# Replacements in a minibinder against Spiroplasma HU-beta

The target was the DNA-binding protein HU-beta from Spiroplasma.

Target sequence: MKKVMINDLAKQLASKANLTQKRSKELINLTFELISDELTNDNEVLISNFGKFKTINVNREETVLKQEQYKIRASKTVSFSSAKKFNQYFRRVNHE

Starting binder sequence: SAFDEMMIRLFINYAKNLKKKGVSDEELADSYLNFAYNMAEESPEGFEAAEELTKEFIKQFPGEAAERAKKIWEVIKKKFGH

Predicted structure:
Amino acid sequence: MKKVMINDLAKQLASKANLTQKRSKELINLTFELISDELTNDNEVLISNFGKFKTINVNREETVLKQEQYKIRASKTVSFSSAKKFNQYFRRVNHE
Amino acid sequence: SAFDEMMIRLFINYAKNLKKKGVSDEELADSYLNFAYNMAEESPEGFEAAEELTKEFIKQFPGEAAERAKKIWEVIKKKFGH
Repeated sequence: MKKVMINDLAKQLASKANLTQKRSKELINLTFELISDELTNDNEVLISNFGKFKTINVNREETVLKQEQYKIRASKTVSFSSAKKFNQYFRRVNHE
Repeated sequence: SAFDEMMIRLFINYAKNLKKKGVSDEELADSYLNFAYNMAEESPEGFEAAEELTKEFIKQFPGEAAERAKKIWEVIKKKFGH
């Protein structure tokens, strides 16, 4: 079993789209930069049959962090939830 | 994996945007905590990705944010580490 990395995907995209590997990697990175921009503006990004990117407000249980004397704060962060169809295809259920 | 790499990149870009908007280093580190914790909680592979995320966060946000991230990572390691 092989773990596919971003550079491997960029190489395949370059071949399929007749682009340089450098340009392909730039386009992949740009796609995720655009998603980050939407999240910064509190927008959701839905990719049909794949999943949803959104921001969530998270409160951590105080007992986990009290022993380290770390102040617990509600904070907004990034979350991804896979779609039901995507989970069914890979025999995995993941609702987020 | 490619997905983990892209999620790390996505969060780092999000954090850079927050910093440009004037978000404090404390708030940046809290956002990192919640993202890294969720990542590490999900699977052993997620824990490895959270470690890589932590290295990148410390590199990209030196100063108070990085110092807080180091302390936070020690807590995450204790909870989910092998």

All structures and outcomes described here were computed, and none was measured by experiment.

## Trial 1: Phe11Leu + Asn34Gln

If Phe11Leu + Asn34Gln were made in the starting binder, binding would probably be severely compromised. In helix 2, the binder's Asn34 had packed against target Val58 and Thr77 and hydrogen-bonded to Arg60 and Ser75, whereas Phe11, in helix 1, only grazed target Thr77 and Val78. The variant could not be placed reliably on the target. The longer glutamine may have overshot asparagine's partners, but neither replacement was tested alone.

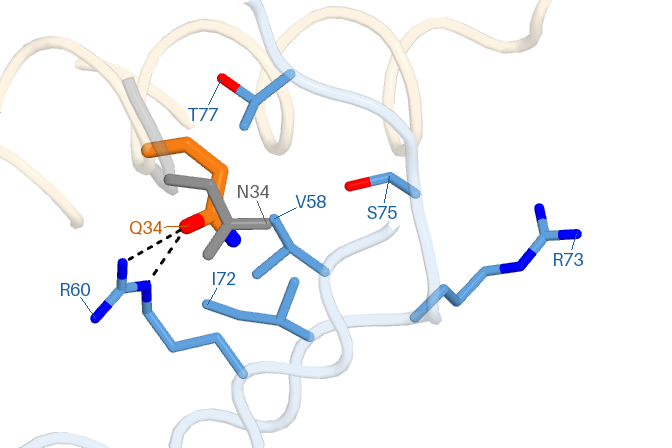
Asn34Gln near target Val58, Arg60, Ser75 and Thr77, with the old side chain in gray, the new one in orange and target residues in blue. Dashes in these pictures mark polar contacts in a single prediction; only those that persist from model to model count as bonds in the text.

## Trial 2: Glu5Leu

The model's output for Glu5Leu was impaired binding. Near the start of binder helix 1, Glu5 had lain against target Met5 and Ile6 and hydrogen-bonded to the Ile6 backbone. Leucine, whose side chain cannot form that bond, kept only the Met5 contact. A hydrogen bond from binder Ser31 to target Thr77 also disappeared. Despite its hydrophobic neighbours, this position seemed to need a polar tip.

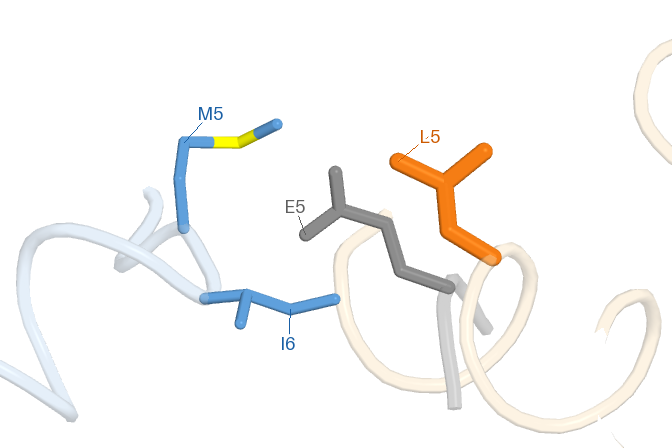
Glu5Leu beside target Met5 and Ile6.

## Trial 3: Met6Ile + Asp30Phe

Carrying Met6Ile + Asp30Phe, the binder was predicted to bind less well than the running best, still the starting design. Isoleucine at binder position 6 kept methionine's contacts with target Ile6 and Phe32. In helix 2, Phe30 exchanged aspartate's hydrogen bond to target Tyr70 for packing on Tyr70 and Ile72. That exchange was the more visible change, although the branched isoleucine may also have fitted less well.

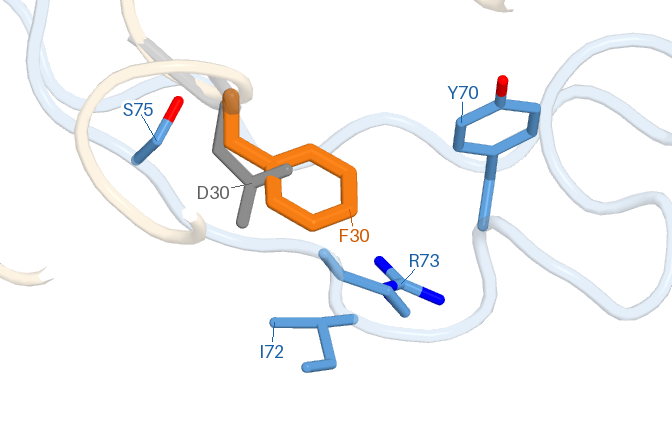
Asp30Phe among target Tyr70, Ile72, Arg73 and Ser75.

## Trial 4: Asn17His + Glu26Asn

With Asn17His + Glu26Asn, binding would probably be weakened. In binder helix 1, Asn17 had hydrogen-bonded to target Asp37 and Thr40, while histidine merely rested on Thr40. In helix 2, Glu26 had formed a salt bridge with target Arg73, which the shorter, neutral asparagine hardly reached. Either loss of polar pairing could have explained the result.

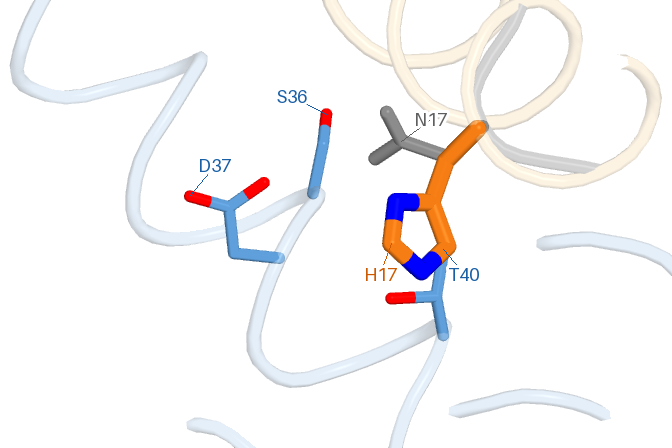
Asn17His next to target Ser36, Asp37 and Thr40.

## Trial 5: Arg9Ser + Lys21Arg

For Arg9Ser + Lys21Arg, the model gave essentially unaltered binding. Serine gave up the packing and hydrogen bond that binder Arg9 had made with target Asn29. Further along helix 1, Arg21 turned lysine's glancing contact with target Thr40 into packing, with hydrogen bonds to the Thr40 backbone and to Asn41. The gain may have offset the loss, or both sites may have mattered little.

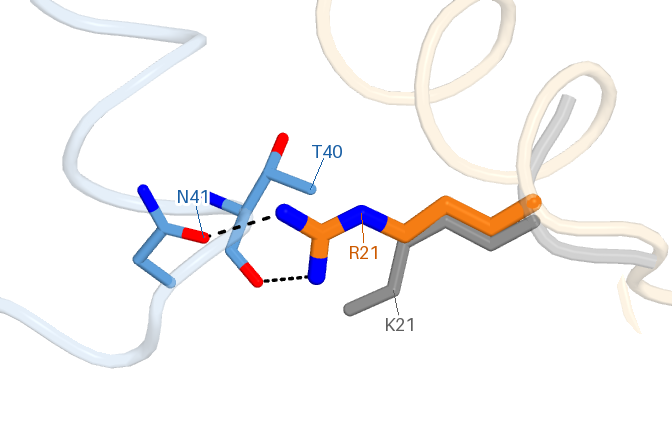
Lys21Arg by target Thr40 and Asn41.

## Trial 6: Leu10Glu

Carrying Leu10Glu, the binder was expected to bind far more poorly than the running best. Its Leu10, in helix 1, had sat in a hydrophobic pocket formed by target Phe32, Ile35, Phe53 and Val78. With glutamate, no trustworthy complex was obtained. Burying a carboxylate among nonpolar side chains is costly, which probably explained why this single replacement was so damaging.

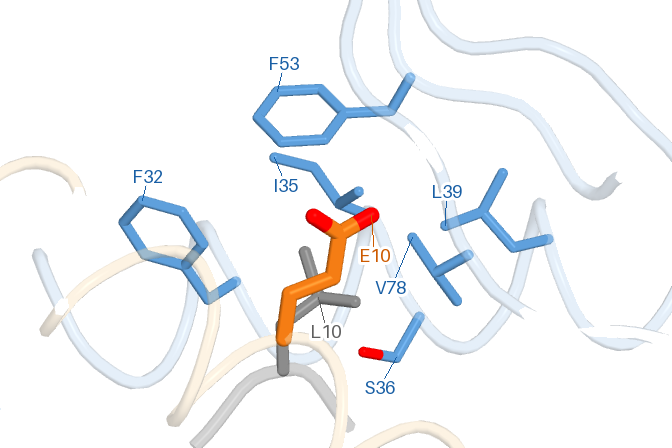
Leu10Glu amid target Phe32, Ile35, Phe53 and Val78.

## Trial 7: Ile72Phe

If Ile72Phe were made, binding would probably stay about the same. In binder helix 4, Ile72 had leaned on target Tyr70, and phenylalanine leaned on target Leu65 instead. The larger side chain apparently traded one contact on this target loop for another without net benefit.

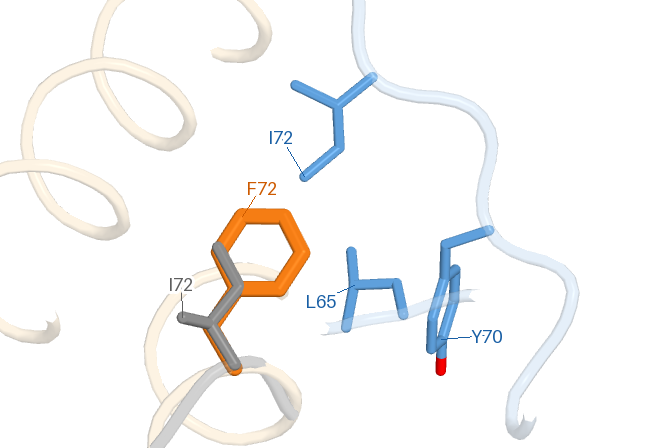
Binder Ile72Phe near target Leu65, Tyr70 and Ile72.

## Trial 8: Ile72Gly + Lys79Tyr

The model's output for Ile72Gly + Lys79Tyr was greatly improved binding, and this design became the running best. In binder helix 4, Gly72 all but lost the contact with target Tyr70, while Tyr79 packed on target Leu65, where lysine had found no stable partner.

Other binder residues gained contacts too: Phe11 with target Val78, Tyr37 with target Val64, and Asn34 through a hydrogen bond to the target's Arg73 backbone. Removing bulk at 72 may have let the target loop settle closer, with tyrosine offering it a new surface, but the two contributions were not separated.

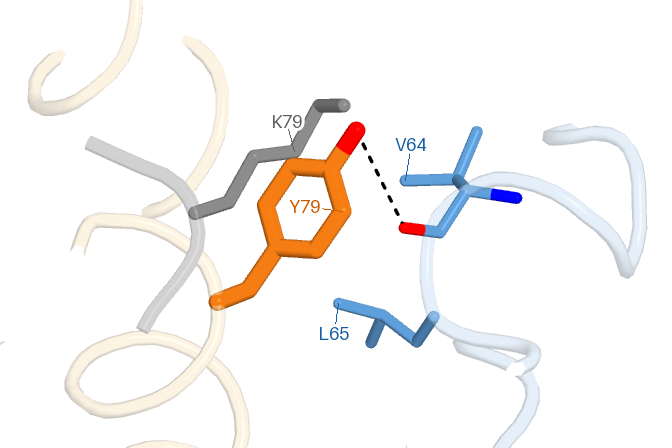
Lys79Tyr alongside target Val64 and Leu65.

## Trial 9: Asn13Arg + Tyr79Lys

Carrying Asn13Arg + Tyr79Lys, the binder was predicted to bind about as well as the new running best, which was retained. In helix 1, Asn13 had only brushed target Glu33 and Ser36. Arginine packed on both and formed salt bridges with target Glu33 and Asp37, a natural match for this acidic patch. Restoring Lys79 removed that position's contact with target Leu65, and binder Tyr37 lost target Val64. Either Arg13 compensated, or Tyr79 had contributed little to the earlier gain.

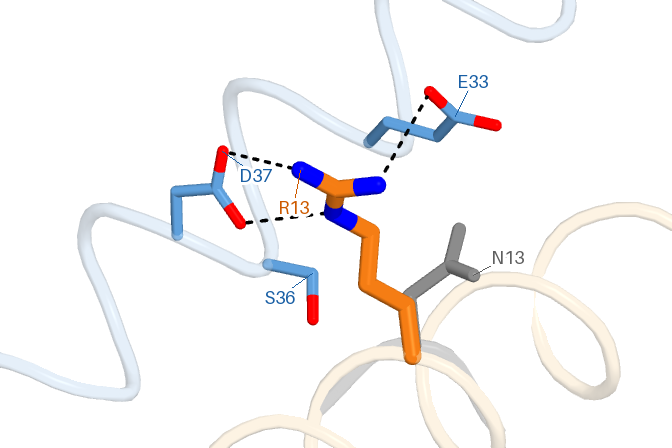
Asn13Arg facing target Glu33, Ser36 and Asp37.

## Trial 10: Tyr14Leu + Asn34Gln

Were Tyr14Leu + Asn34Gln introduced, binding would probably suffer badly. In binder helix 1, Tyr14 had spanned target Leu39, Thr40, Thr55 and Val78, but leucine reached only Thr40. Binder Gln34 stayed against target Val58 yet lost asparagine's hydrogen bonds to Arg60, Ser75 and the Arg73 backbone. Nearby, binder Asp30 and Ser31 lost bonds to target Ser75 and Thr77, respectively. As in trial 1, glutamine may have been too long for this network, though the reduced packing at 14 could have mattered as much.

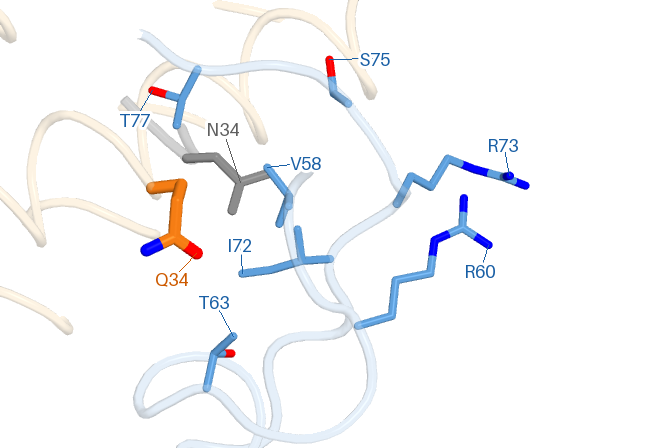
Asn34Gln surrounded by target Val58, Arg60, Arg73, Ser75 and Thr77.

## Trial 11: Ser31Thr

For Ser31Thr, the model indicated weaker binding. In binder helix 2, the Ser31 side chain had hydrogen-bonded to target Thr77 and the Lys76 backbone. Threonine packed on Thr77 and kept the bond made through its own backbone, but lost both side-chain bonds. Binder Asp30 also lost its backbone bond to target Ser75. The extra methyl group probably kept the hydroxyl from lining up with the target strand, and new packing by binder Leu33 did not make up for it.

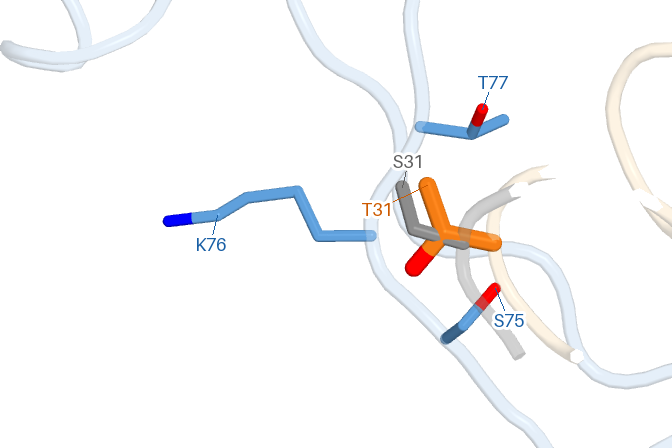
Ser31Thr against target Ser75, Lys76 and Thr77.

## Trial 12: Glu5Tyr + Tyr14Thr

Carrying Glu5Tyr + Tyr14Thr, the binder fell below the running best in predicted binding. Its Tyr5 touched target Ile6 but, like leucine earlier, made no bond to that residue's backbone, and binder Ala2 lost its packing on target Ile6 and Leu9. Binder Thr14 kept target Val78 and gained a hydrogen bond to Ser36, while giving up Leu39, Thr40 and Thr55. Both replacements shed contacts, so the cost could not be assigned to one.

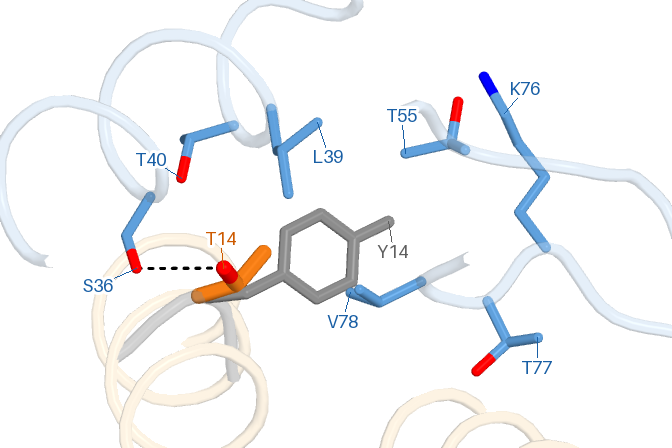
Tyr14Thr near target Ser36, Leu39, Thr40, Thr55 and Val78.

## Trial 13: Phe35Val + Tyr79Phe

If Phe35Val + Tyr79Phe were made, binding would probably be sharply reduced. Binder Phe35, in helix 2, had packed on target Val78, and Tyr79 on target Leu65. The variant's position on the target was too uncertain for contacts to be read. Because phenylalanine kept the ring at 79, and even lysine had been tolerated there in trial 9, the smaller valine at 35 was the likelier cause.

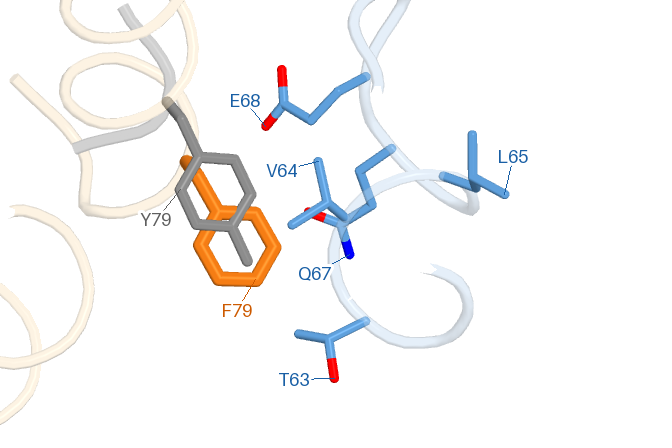
Tyr79Phe close to target Val64, Leu65 and Glu68.

## Trial 14: Arg9Leu + Val75Lys

The model's output for Arg9Leu + Val75Lys was little change in binding. Binder Leu9 lost arginine's hydrogen bond to target Asn29 but packed on Asn29 and Phe32. In helix 4, Lys75 gave up valine's contact with target Leu65, stayed against Glu68 and Tyr70, and added a salt bridge and a hydrogen bond with Glu68. Binder Leu10 also lost target Val78. These exchanges appeared to balance, and the running best was kept.

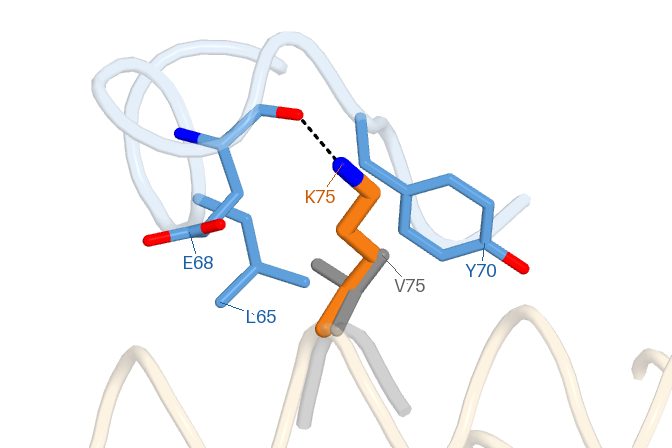
Val75Lys beside target Leu65, Glu68 and Tyr70.

## Trial 15: Tyr14Ile + Leu33His

Carrying Tyr14Ile + Leu33His, the binder was predicted to bind much worse than the running best. No dependable complex emerged, so the new contacts were unknown. Binder Leu33, in helix 2, had only skimmed target Tyr70 and Ile72, whereas Tyr14 had packed broadly. Every smaller residue tried at 14 had accompanied a decline, suggesting that the ring's reach mattered, though a second replacement was always present.

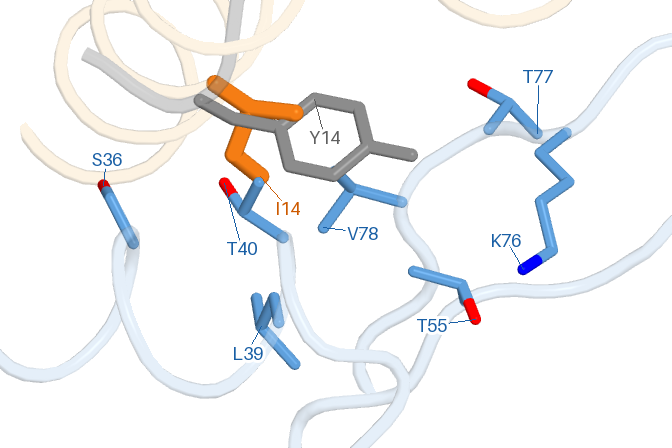
Tyr14Ile near target Leu39, Thr40, Thr55 and Val78.

## Trial 16: Tyr37Trp

With Tyr37Trp, binding would probably be improved, and the replacement was carried forward. In binder helix 2, Tyr37 had packed on target Arg60, Val64 and Ile72. Tryptophan kept these contacts and extended to Leu65, probably because its larger ring system covered more of the loop. Elsewhere, binder Asp30 gained a hydrogen bond to the target's Arg73 backbone, and binder Leu33 and Arg68 packed on target Ile72 and Tyr70, respectively.

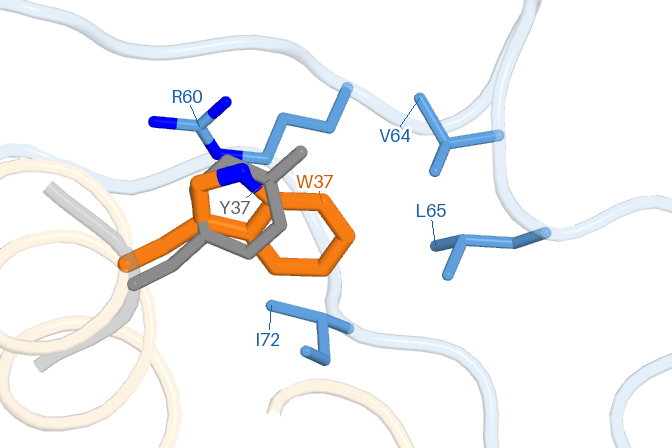
Tyr37Trp among target Arg60, Val64, Leu65 and Ile72.

## The final design

The best design overall carried Tyr37Trp + Ile72Gly + Lys79Tyr. It was predicted to bind far better than the starting design, and its interface was modelled with confidence.

Final binder sequence: SAFDEMMIRLFINYAKNLKKKGVSDEELADSYLNFAWNMAEESPEGFEAAEELTKEFIKQFPGEAAERAKKGWEVIKKYFGH

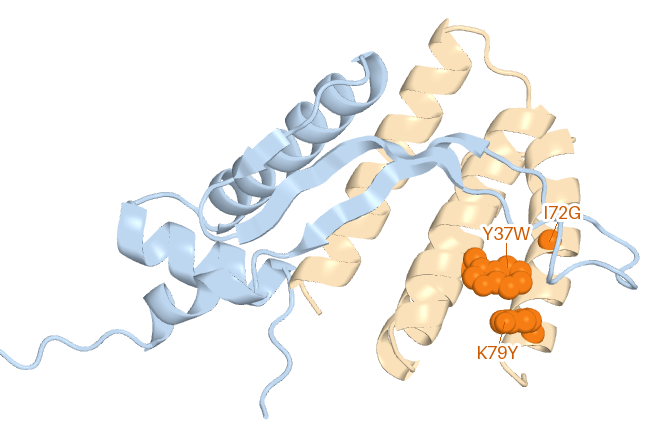
The whole final complex, with the target in pale blue, the binder in pale orange and the side chains that differ from the start as orange spheres.

## What the predictions favored for this target

On the target's hydrophobic surface, the predictions favored nonpolar and aromatic side chains: binder Leu10 in the pocket around target Phe32 and Phe53 and, on evidence from paired replacements, Tyr14 and Phe35 against target Val78. Charge at 10 and smaller residues at 14 or 35 were the changes to avoid.

Polar positions appeared to need an exact fit. The models favored binder Glu5 at the target's Ile6 backbone and the small Ser31 against the Lys76–Thr77 strand, where even threonine was disfavored. Less directly, they supported binder Asn34 by target Arg60 and Ser75, along with Asn17 and the acidic Glu26 and Asp30. Binder positions 9, 13, 21 and 75 seemed more permissive, although designs with new salt bridges showed no net predicted gain.

The predicted gains came at the target loop from Arg60 to Arg73. It favored a broad tryptophan at binder position 37 and the pairing of glycine at 72 with tyrosine at 79, whereas extra bulk at 72 brought no benefit.